# Side-chain changes in a minibinder against a Bacterioplanoides nucleotidyltransferase domain protein

The target was a nucleotidyltransferase domain-containing protein from an unclassified Bacterioplanoides, possibly a single domain of it. The binder was a 93-residue minibinder.

Target sequence: MQLPEPLLQQVSTYLQQQGVLAAWLYGSFAQGTANQQSDIVLALLLPESSNSWQQLPEFDSALSDLNQRTVNSISIIEAPTPLAYEAIEGKRLFGEGQAMLIEQRVWSKWEDFKYWSQQE

Starting binder: MLLKKTEVKDLAVIRLYYYPYYKKFFVVIRLKDEDEIGKNAFAESFSNLEIAKQAYKYYYKKLKKKKTKEEIKKILQKRKEKIKIAKELEKNQ

Here is the predicted structure of the unmutated complex.
């Protein structure tokens, strides 16, 4: 099951209007394995403000109403490396150059994590 | 992460969220069938799960007695103002 493109566009427009710098759709909807009970999971690049994360409940609840399905979001910068890597391997919704910089950093951290996690 | 969701008839939805990287819980209330996406939800944060659950139950009991969205909206707006005032008082200490 995939999300309709018009709905993805509405999600993207809403988040951009709220000042979100980049967004990725990941998890089962990005992998094409979603079902009727699947949540929509987003990773967001938020503005560099100590309080920008406090908007996440507003985003999650608004997008949950829009999609008539649970939406959960995370900050891409603060996510654990394996989760951040899953996010950037999903579907980038918007963000261009800022998203590319984050993806490069996450990819680099993932290569280090993968190499060292083989120990022990 | 959504922990709980409860509908108040056809009037509103109450949600309980947990954000582990910030160690905060949120009770979030949105009115149903609003014309515009992006209208501000009522949101109140808590550092303790048990207090958040008590607040969640309190809001549900209070709102389920209401007959119209306008009654709910007035209650939530009044609460927003009280929270704003309380935060201003904390800054001045």
């Amino acid at each position: 099951m995939q999300l309709p493109e018009p709905l993805l566009q509405q999600v993207s427009t809403y988040l951009q209007q709220q000042g979100v710098l980049a967004a990725w759709l990941y998890g089962s909807f990005a992998q094409g394995t979603a079902n009727q009970q699947s949540d929509i999971v987003l990773a967001l690049l938020l503005p560099e403000s100590s309080n920008s994360w406090q908007q996440l409940p507003e985003f999650d609840s608004a997008l949950s109403d829009l999609n008539q399905r649970t939406v959960n979001s995370i900050s891409i910068i603060e996510a654990p490396t394996p989760l951040a890597y899953e996010a950037i391997e999903g579907k980038r919704l918007f963000g261009e150059g800022q998203a590319m910089l984050i993806e490069q950093r996450v990819w680099s951290k993932w290569e280090d994590f993968k190499y060292w996690s083989q120990q022990e | 992460m959504l922990l709980k969701k409860t509908e108040v008839k056809d009037l509103a939805v109450i949600r309980l969220y947990y954000y582990p990287y910030y160690k905060k819980f949120f009770v979030v209330i949105r009115l149903k069938d609003e014309d515009e996406i992006g209208k501000n939800a009522f949101a109140e944060s808590f550092s303790n799960l048990e207090i958040a659950k008590q607040a969640y139950k309190y809001y549900y009991k209070k709102l389920k007695k209401k007959k119209t969205k306008e009654e709910i909206k007035k209650i939530l707006q009044k609460r927003k103002e009280k929270i704003k005032i309380a935060k201003e008082l904390e800054k001045n200490q």

The site centred on a helical stretch of the target from Trp53 to Leu66, where nonpolar side chains lay among the acidic Glu58, Asp60 and Asp65. It extended to the helix bearing Tyr14, a strand around Asn72, and the region from Glu78 to Pro80.

Nothing was tested at the bench: all structures and effects on binding are model predictions. Each design was compared with the reference, the best design up to that point, initially the starting binder.

## Design 1: Y17N

Binder Tyr17, on the second strand, lay against target Asp60 and Ser61 and hydrogen-bonded to the Ser61 backbone. With asparagine there, predicted affinity decreased. Asn17 only grazed target Pro57, probably being too short to reach the tyrosine's partners.

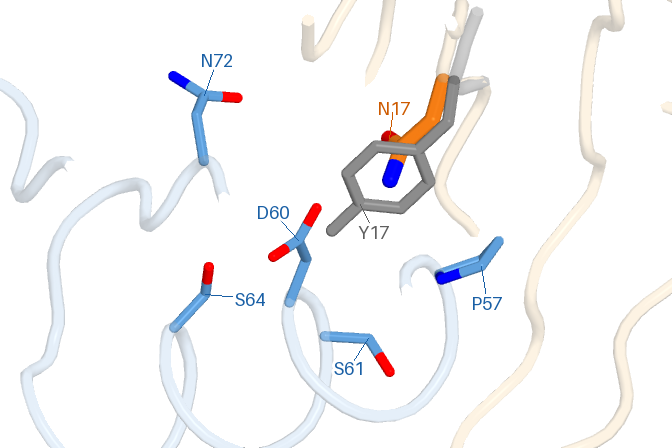
Y17N, with the old side chain in gray, the new one in orange, and target residues including Pro57, Asp60 and Ser61 in blue. Only one of the repeated predictions is pictured each time, with dashes for its possible hydrogen bonds; the discussion ignores those that don't recur across predictions.

## Design 2: F26V

On the binder's third strand, Phe26 rested against target Trp53 and Pro57. Valine left predicted affinity essentially unchanged. It kept both partners, suggesting that a smaller nonpolar side chain could cover this patch.

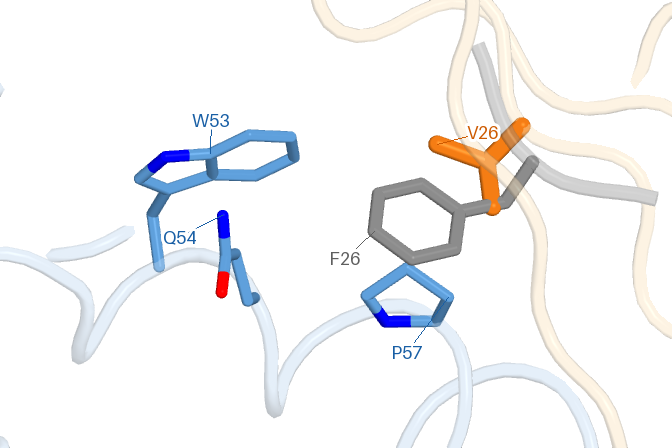
F26V beside target Trp53, Gln54 and Pro57.

## Design 3: Y22S + F26Y + R30S

Binder loop residue Tyr22 contacted target Trp53 and hydrogen-bonded to Glu78, while Phe26 met Trp53 and Pro57. Binder Arg30, on the third strand, lay over target Ser61 and Ala62 and formed a salt bridge with Asp65. The combination gave a large predicted loss. The binder could not be placed reliably, and although the serines plausibly lacked the reach for the polar bonds, no single change could be blamed.

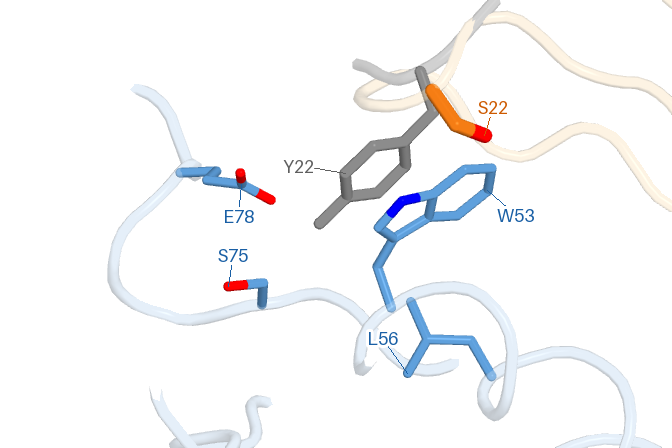
Y22S overlaid on the reference pose, near target Trp53 and Glu78.

## Design 4: R30K

Lysine preserved the charge with which binder Arg30 paired with target Asp65. Predicted affinity decreased sharply. Lys30 still formed that salt bridge and touched target Ser61 and Ala62, so the contacts did not explain the loss. Arginine's flat guanidinium group, with its extra hydrogen-bond donors, may have mattered beyond its charge.

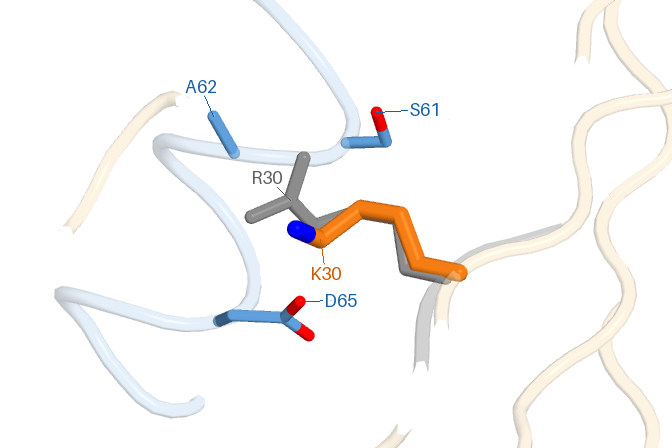
R30K with target Ser61, Ala62 and Asp65.

## Design 5: R30Y

Tyrosine replaced binder Arg30 beside target Ser61, Ala62 and Asp65. The change was predicted to impair binding severely, and no dependable complex emerged. A neutral ring cannot form a salt bridge, though the lysine result suggested that arginine's shape was missed too.

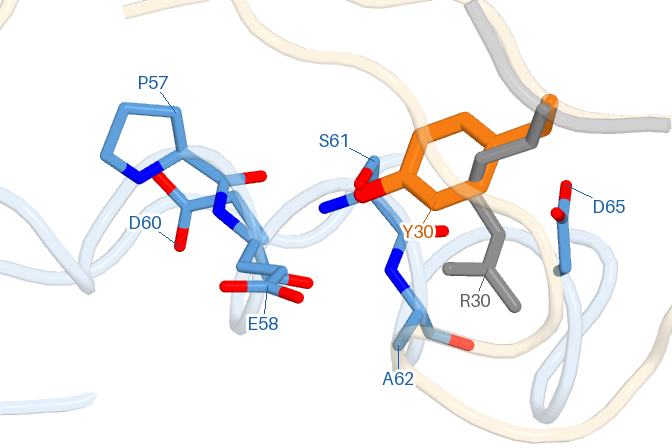
R30Y overlaid on the reference pose, near target Ser61, Ala62 and Asp65.

## Design 6: Y19N

Binder Tyr19, on the second strand, covered target Leu56 and Pro57 and hydrogen-bonded to Asp60. The asparagine design underperformed badly in silico, and its position on the target was uncertain. A short amide probably could neither cover the nonpolar patch nor reach the carboxylate.

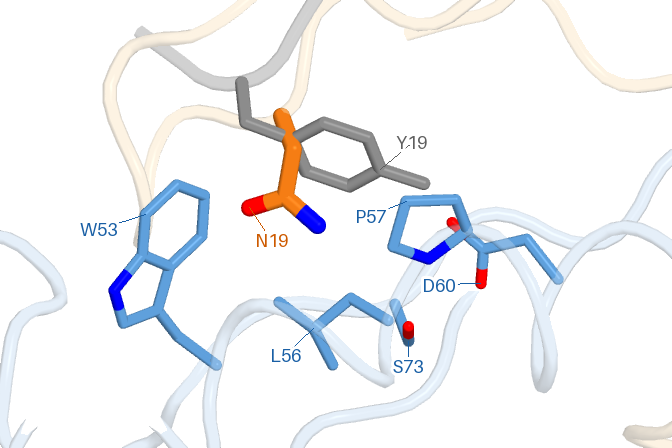
Y19N overlaid on the reference pose, near target Leu56, Pro57 and Asp60.

## Design 7: Y17I + F26Y + R30K

Binder Tyr17 had engaged target Asp60 and Ser61, Phe26 had met target Trp53 and Pro57, and Arg30 had paired with target Asp65. Together the changes were expected to reduce affinity greatly. No trustworthy pose was found. R30K had been very costly alone and may have sufficed, leaving the effects of Y17I and F26Y unknown.

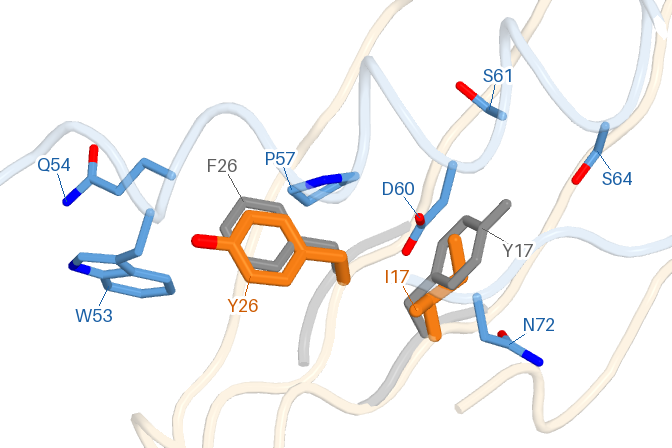
Y17I and F26Y overlaid on the reference pose, near target Trp53, Pro57, Asp60 and Ser61.

## Design 8: Y17L + Y19M + Y22E

These binder tyrosines hydrogen-bonded to target Ser61, Asp60 and Glu78, respectively. Replacing them brought a large predicted loss, with the binding geometry unresolved. Leucine and methionine lack a hydroxyl, and binder Glu22 might have repelled target Glu78, but these effects were not separable.

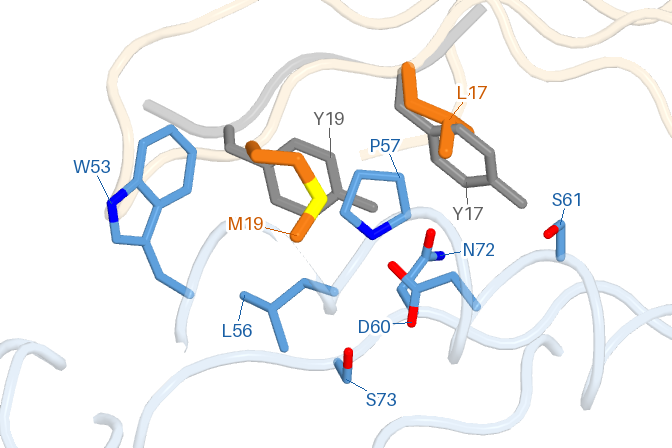
Y17L and Y19M overlaid on the reference pose, near target Leu56, Pro57, Asp60 and Ser61.

## Design 9: A41V

Ala41, in a binder loop, made only glancing contact with target Glu58. Valine performed on a par with the reference in silico and was not kept. It met Glu58 more fully, but extra nonpolar contact with a charged residue apparently added little.

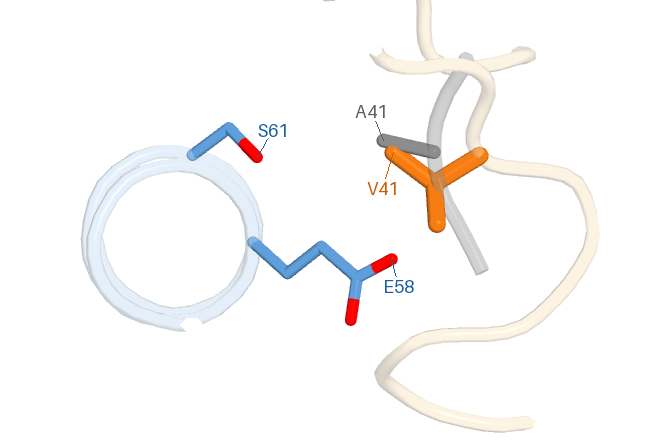
A41V beside target Glu58 and Ser61.

## Design 10: Y21M

Binder Tyr21, in the loop after the second strand, leaned on target Pro80. Methionine was predicted to improve binding, and this design became the reference. Met21 contacted target Ala79 instead, while binder Ile37 lost its contact with target Ala62. A flexible nonpolar chain may have fitted this edge of the site better than a rigid ring.

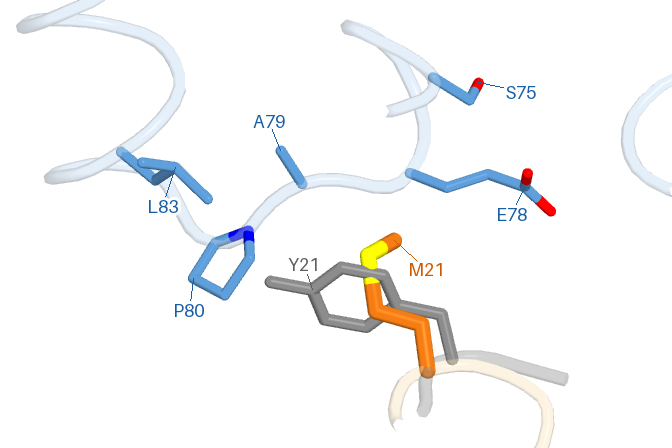
Y21M with target Glu78, Ala79 and Pro80.

## Design 11: E36I

Binder Glu36, in the loop after the third strand, had no persistent contact with the target. With isoleucine, predicted affinity increased, and the change joined Y21M in the reference. Ile36 nestled against target Tyr14, Ala62 and Leu66. The gain likely came from burying this hydrophobic patch, for which a charged glutamate was poorly suited.

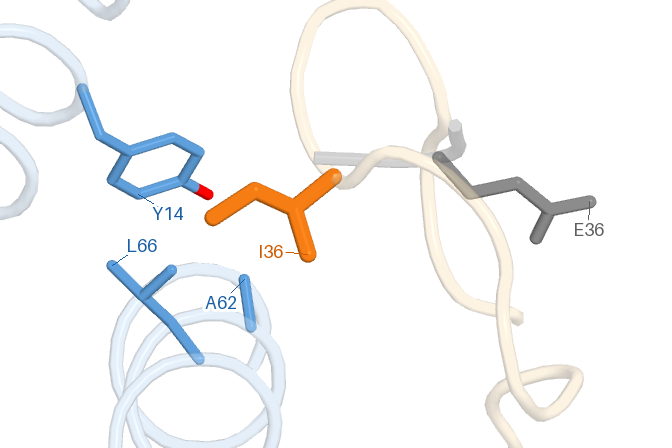
E36I with target Tyr14, Ala62 and Leu66.

## Design 12: R30F + I36V + A41N

In the new reference, binder Arg30 formed salt bridges with target Glu58 and Asp65 and a hydrogen bond with Ser61. Binder Ile36 covered the hydrophobic patch, and Ala41 made a backbone hydrogen bond to target Glu58. The design underperformed by a wide margin in silico and had no reliable placement. Earlier results made the missing arginine the likeliest cause, although the other changes could have contributed.

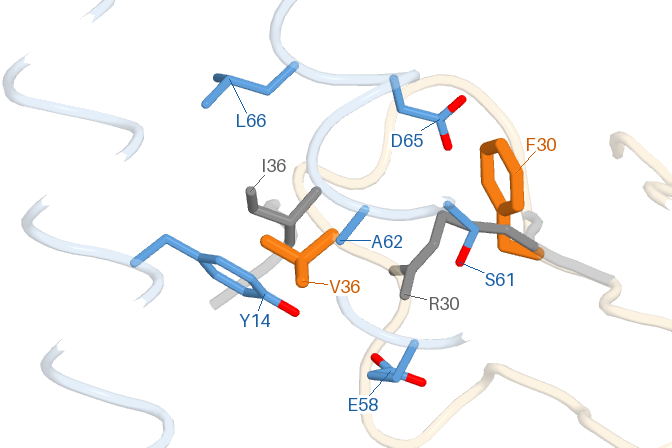
R30F and I36V overlaid on the reference pose, near target Tyr14, Glu58, Asp65 and Leu66.

## Design 13: R30W

Tryptophan took the place of binder Arg30 amid target Glu58, Ser61 and Asp65. A large predicted loss followed, and the complex could not be modelled with confidence. The bulky, uncharged indole presumably could not reproduce arginine's polar network.

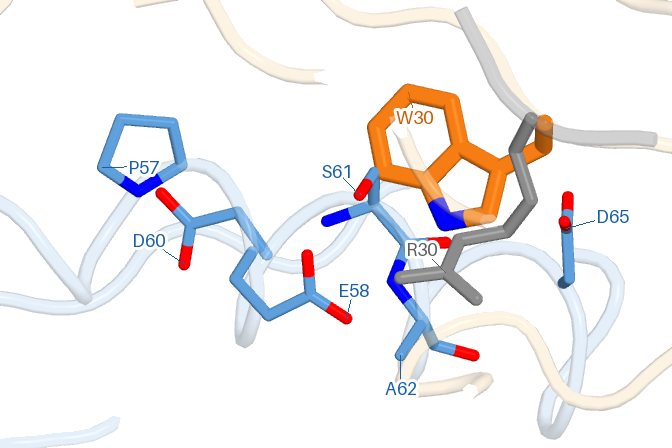
R30W overlaid on the reference pose, near target Glu58, Ser61 and Asp65.

## Design 14: M1Y + Y17H + R30N

Binder Met1, on the first strand, just brushed target Asn72. Binder Tyr17 bonded to the target's Ser61 backbone, and Arg30 bridged target Glu58 and Asp65. Predicted affinity decreased steeply, and the new contacts could not be established. Removing the arginine may again have been enough, so little could be learned about M1Y or Y17H.

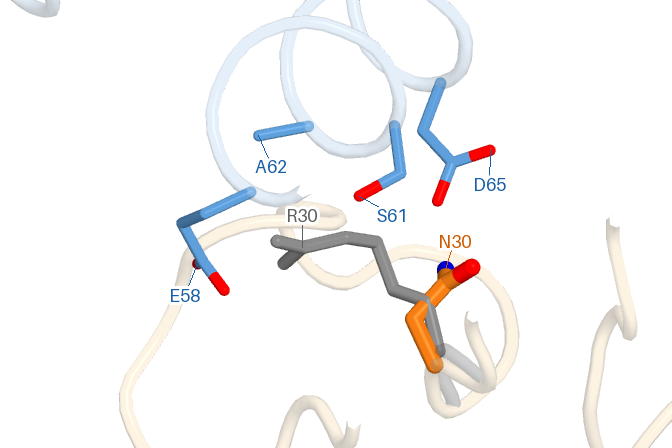
R30N overlaid on the reference pose, near target Glu58, Ser61, Ala62 and Asp65.

## Design 15: Y19E + K24P + I36K

Binder Tyr19 bonded to target Asp60, Lys24 on the third strand lay along target Trp53, and Ile36 met target Tyr14, Ala62 and Leu66. The set was predicted to impair binding severely and yielded no convincing pose. Each change had a plausible cost: an acid beside Asp60, a proline disrupting strand hydrogen bonds, and a charge on a hydrophobic patch.

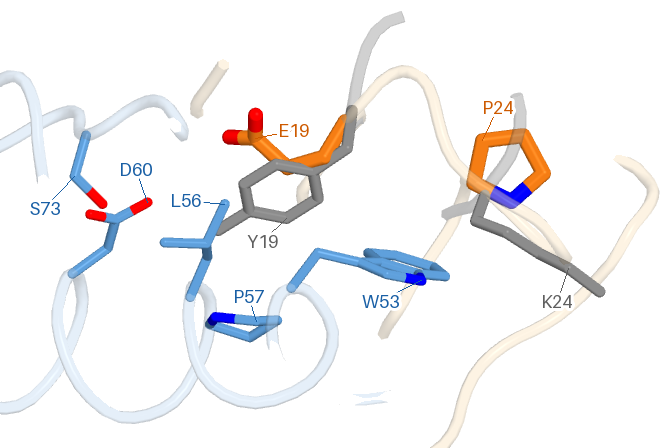
Y19E and K24P overlaid on the reference pose, near target Trp53, Pro57 and Asp60.

## Design 16: Y22I

Binder Tyr22 contacted target Trp53 and Glu78, hydrogen-bonding to the latter. Isoleucine was expected to reduce affinity greatly. Ile22 kept Trp53 but lost Glu78, while binder Leu2 regained a backbone hydrogen bond to target Asn72 seen in the starting complex. Nonpolar contact alone therefore seemed insufficient at position 22.

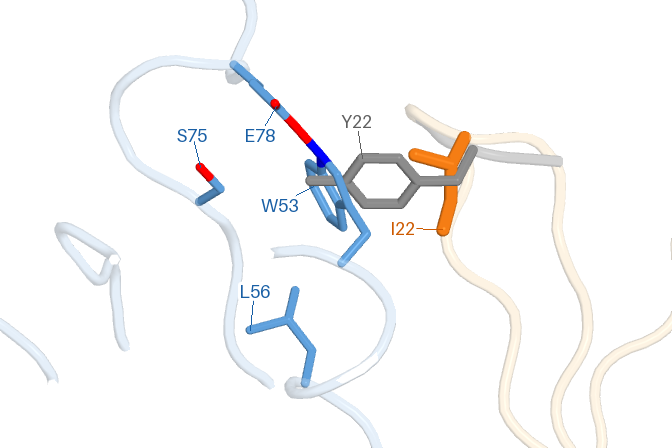
Y22I with target Trp53, Leu56 and Glu78.

## Design 17: Y19F

This change removed only the hydroxyl of binder Tyr19, which bonded to target Asp60 while the ring covered Leu56 and Pro57. The predicted loss was large, and the binder's placement became uncertain. Because the ring remained, the result pointed to the hydrogen bond as a key part of this contact.

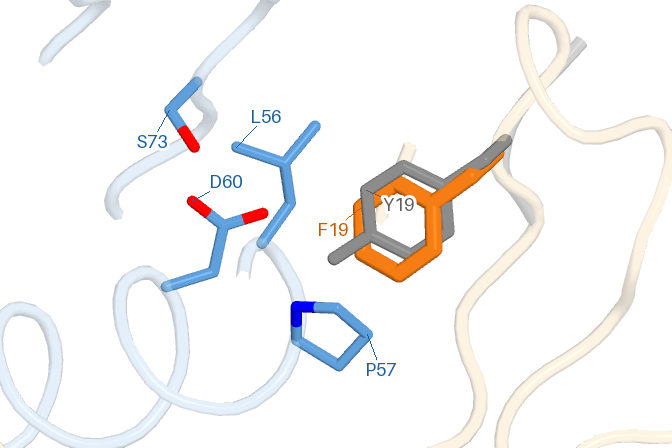
Y19F overlaid on the reference pose, near target Leu56, Pro57 and Asp60.

## Design 18: Y22H + I37F + G38N

Among these binder loop residues, Tyr22 engaged target Trp53 and Glu78, Ile37 now touched target Gln17, and Gly38 had no stable partner. The design outperformed the reference in silico and replaced it.

His22 retained the Trp53 contact and the Glu78 hydrogen bond that isoleucine had lost. Phe37 spread across target Thr13, Tyr14 and Gln17, while Asn38 made no lasting contact. Binder Leu2 also recovered its backbone bond to target Asn72, and Met21 its contact with target Ala79. The broader coverage by Phe37 was a plausible contributor, but no change was tested alone.

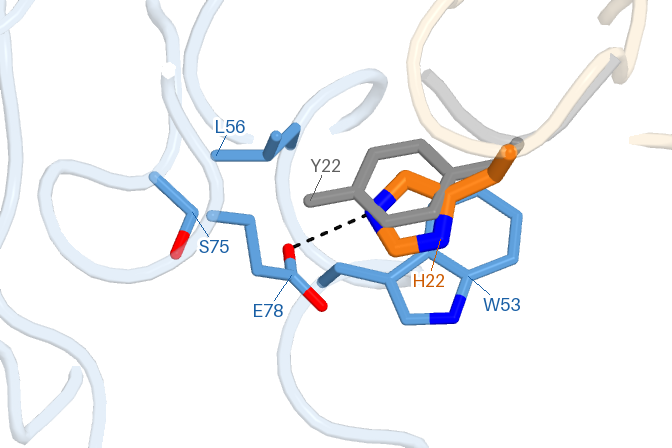
Y22H with target Trp53, Leu56 and Glu78.

## Design 19: M21K

Binder Met21 now lay against target Ile74, Glu78 and Ala79. Lysine produced no appreciable change in predicted affinity and was not adopted. Lys21 touched only Glu78, where a favourable charge may have offset the lost nonpolar contacts, although no salt bridge was seen.

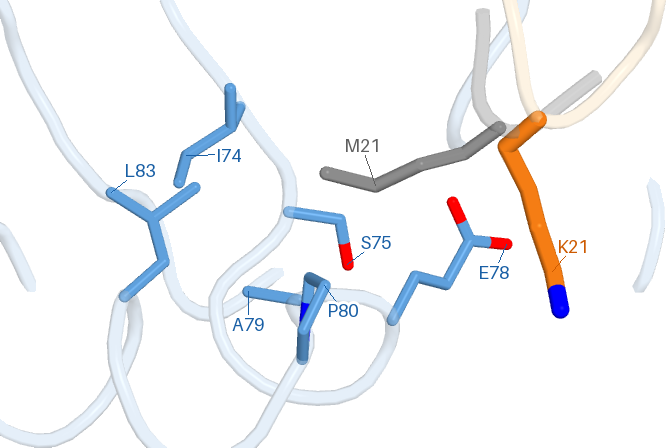
M21K with target Ile74, Glu78 and Ala79.

## The final design

Design 18 was the best overall. It carried Y21M + Y22H + E36I + I37F + G38N, far outperformed the starting binder in silico, and had a confidently predicted interface.

Final binder: MLLKKTEVKDLAVIRLYYYPMHKKFFVVIRLKDEDIFNKNAFAESFSNLEIAKQAYKYYYKKLKKKKTKEEIKKILQKRKEKIKIAKELEKNQ

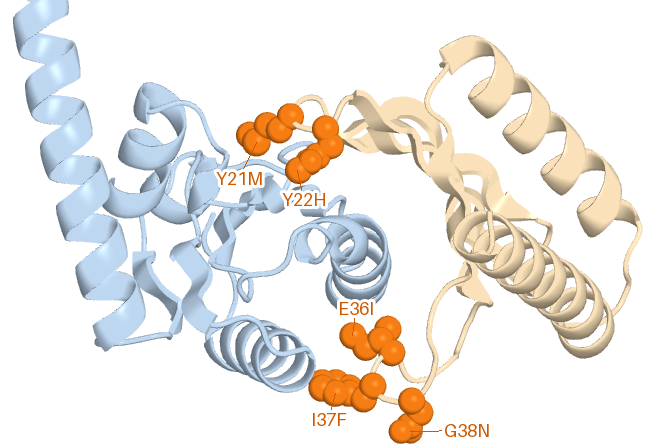
The whole final complex, with the target in pale blue, the binder in pale orange, and side chains that differ from the start as orange spheres.

## What this target wants from a binder

The predictions favoured precise polar contacts along the target's acidic helix. At binder position 19 they called for tyrosine, bonded to target Asp60. At position 30 they called for arginine, which in the final complex engaged target Glu58, Ser61 and Ala62. Binder Tyr17, reaching the Ser61 backbone, was preferred to asparagine. Binder Arg15, paired with target Asp65, and Leu2, beside target Thr70 and Asn72, were never varied.

Around that core, binder position 22 appeared to need a ring able to both meet target Trp53 and hydrogen-bond to Glu78, as tyrosine and histidine did. Hydrophobic isoleucine was favoured at position 36, against target Tyr14, Ala62 and Leu66, possibly helped by phenylalanine at 37. Position 21 did better with flexible methionine than with tyrosine, and lysine matched methionine. Positions 26 and 41 tolerated valine without a predicted gain.

The predictions argued against shortening binder Tyr17, placing a purely aliphatic residue at 22, or replacing Tyr19 or Arg30, where even phenylalanine and lysine, respectively, brought large predicted losses.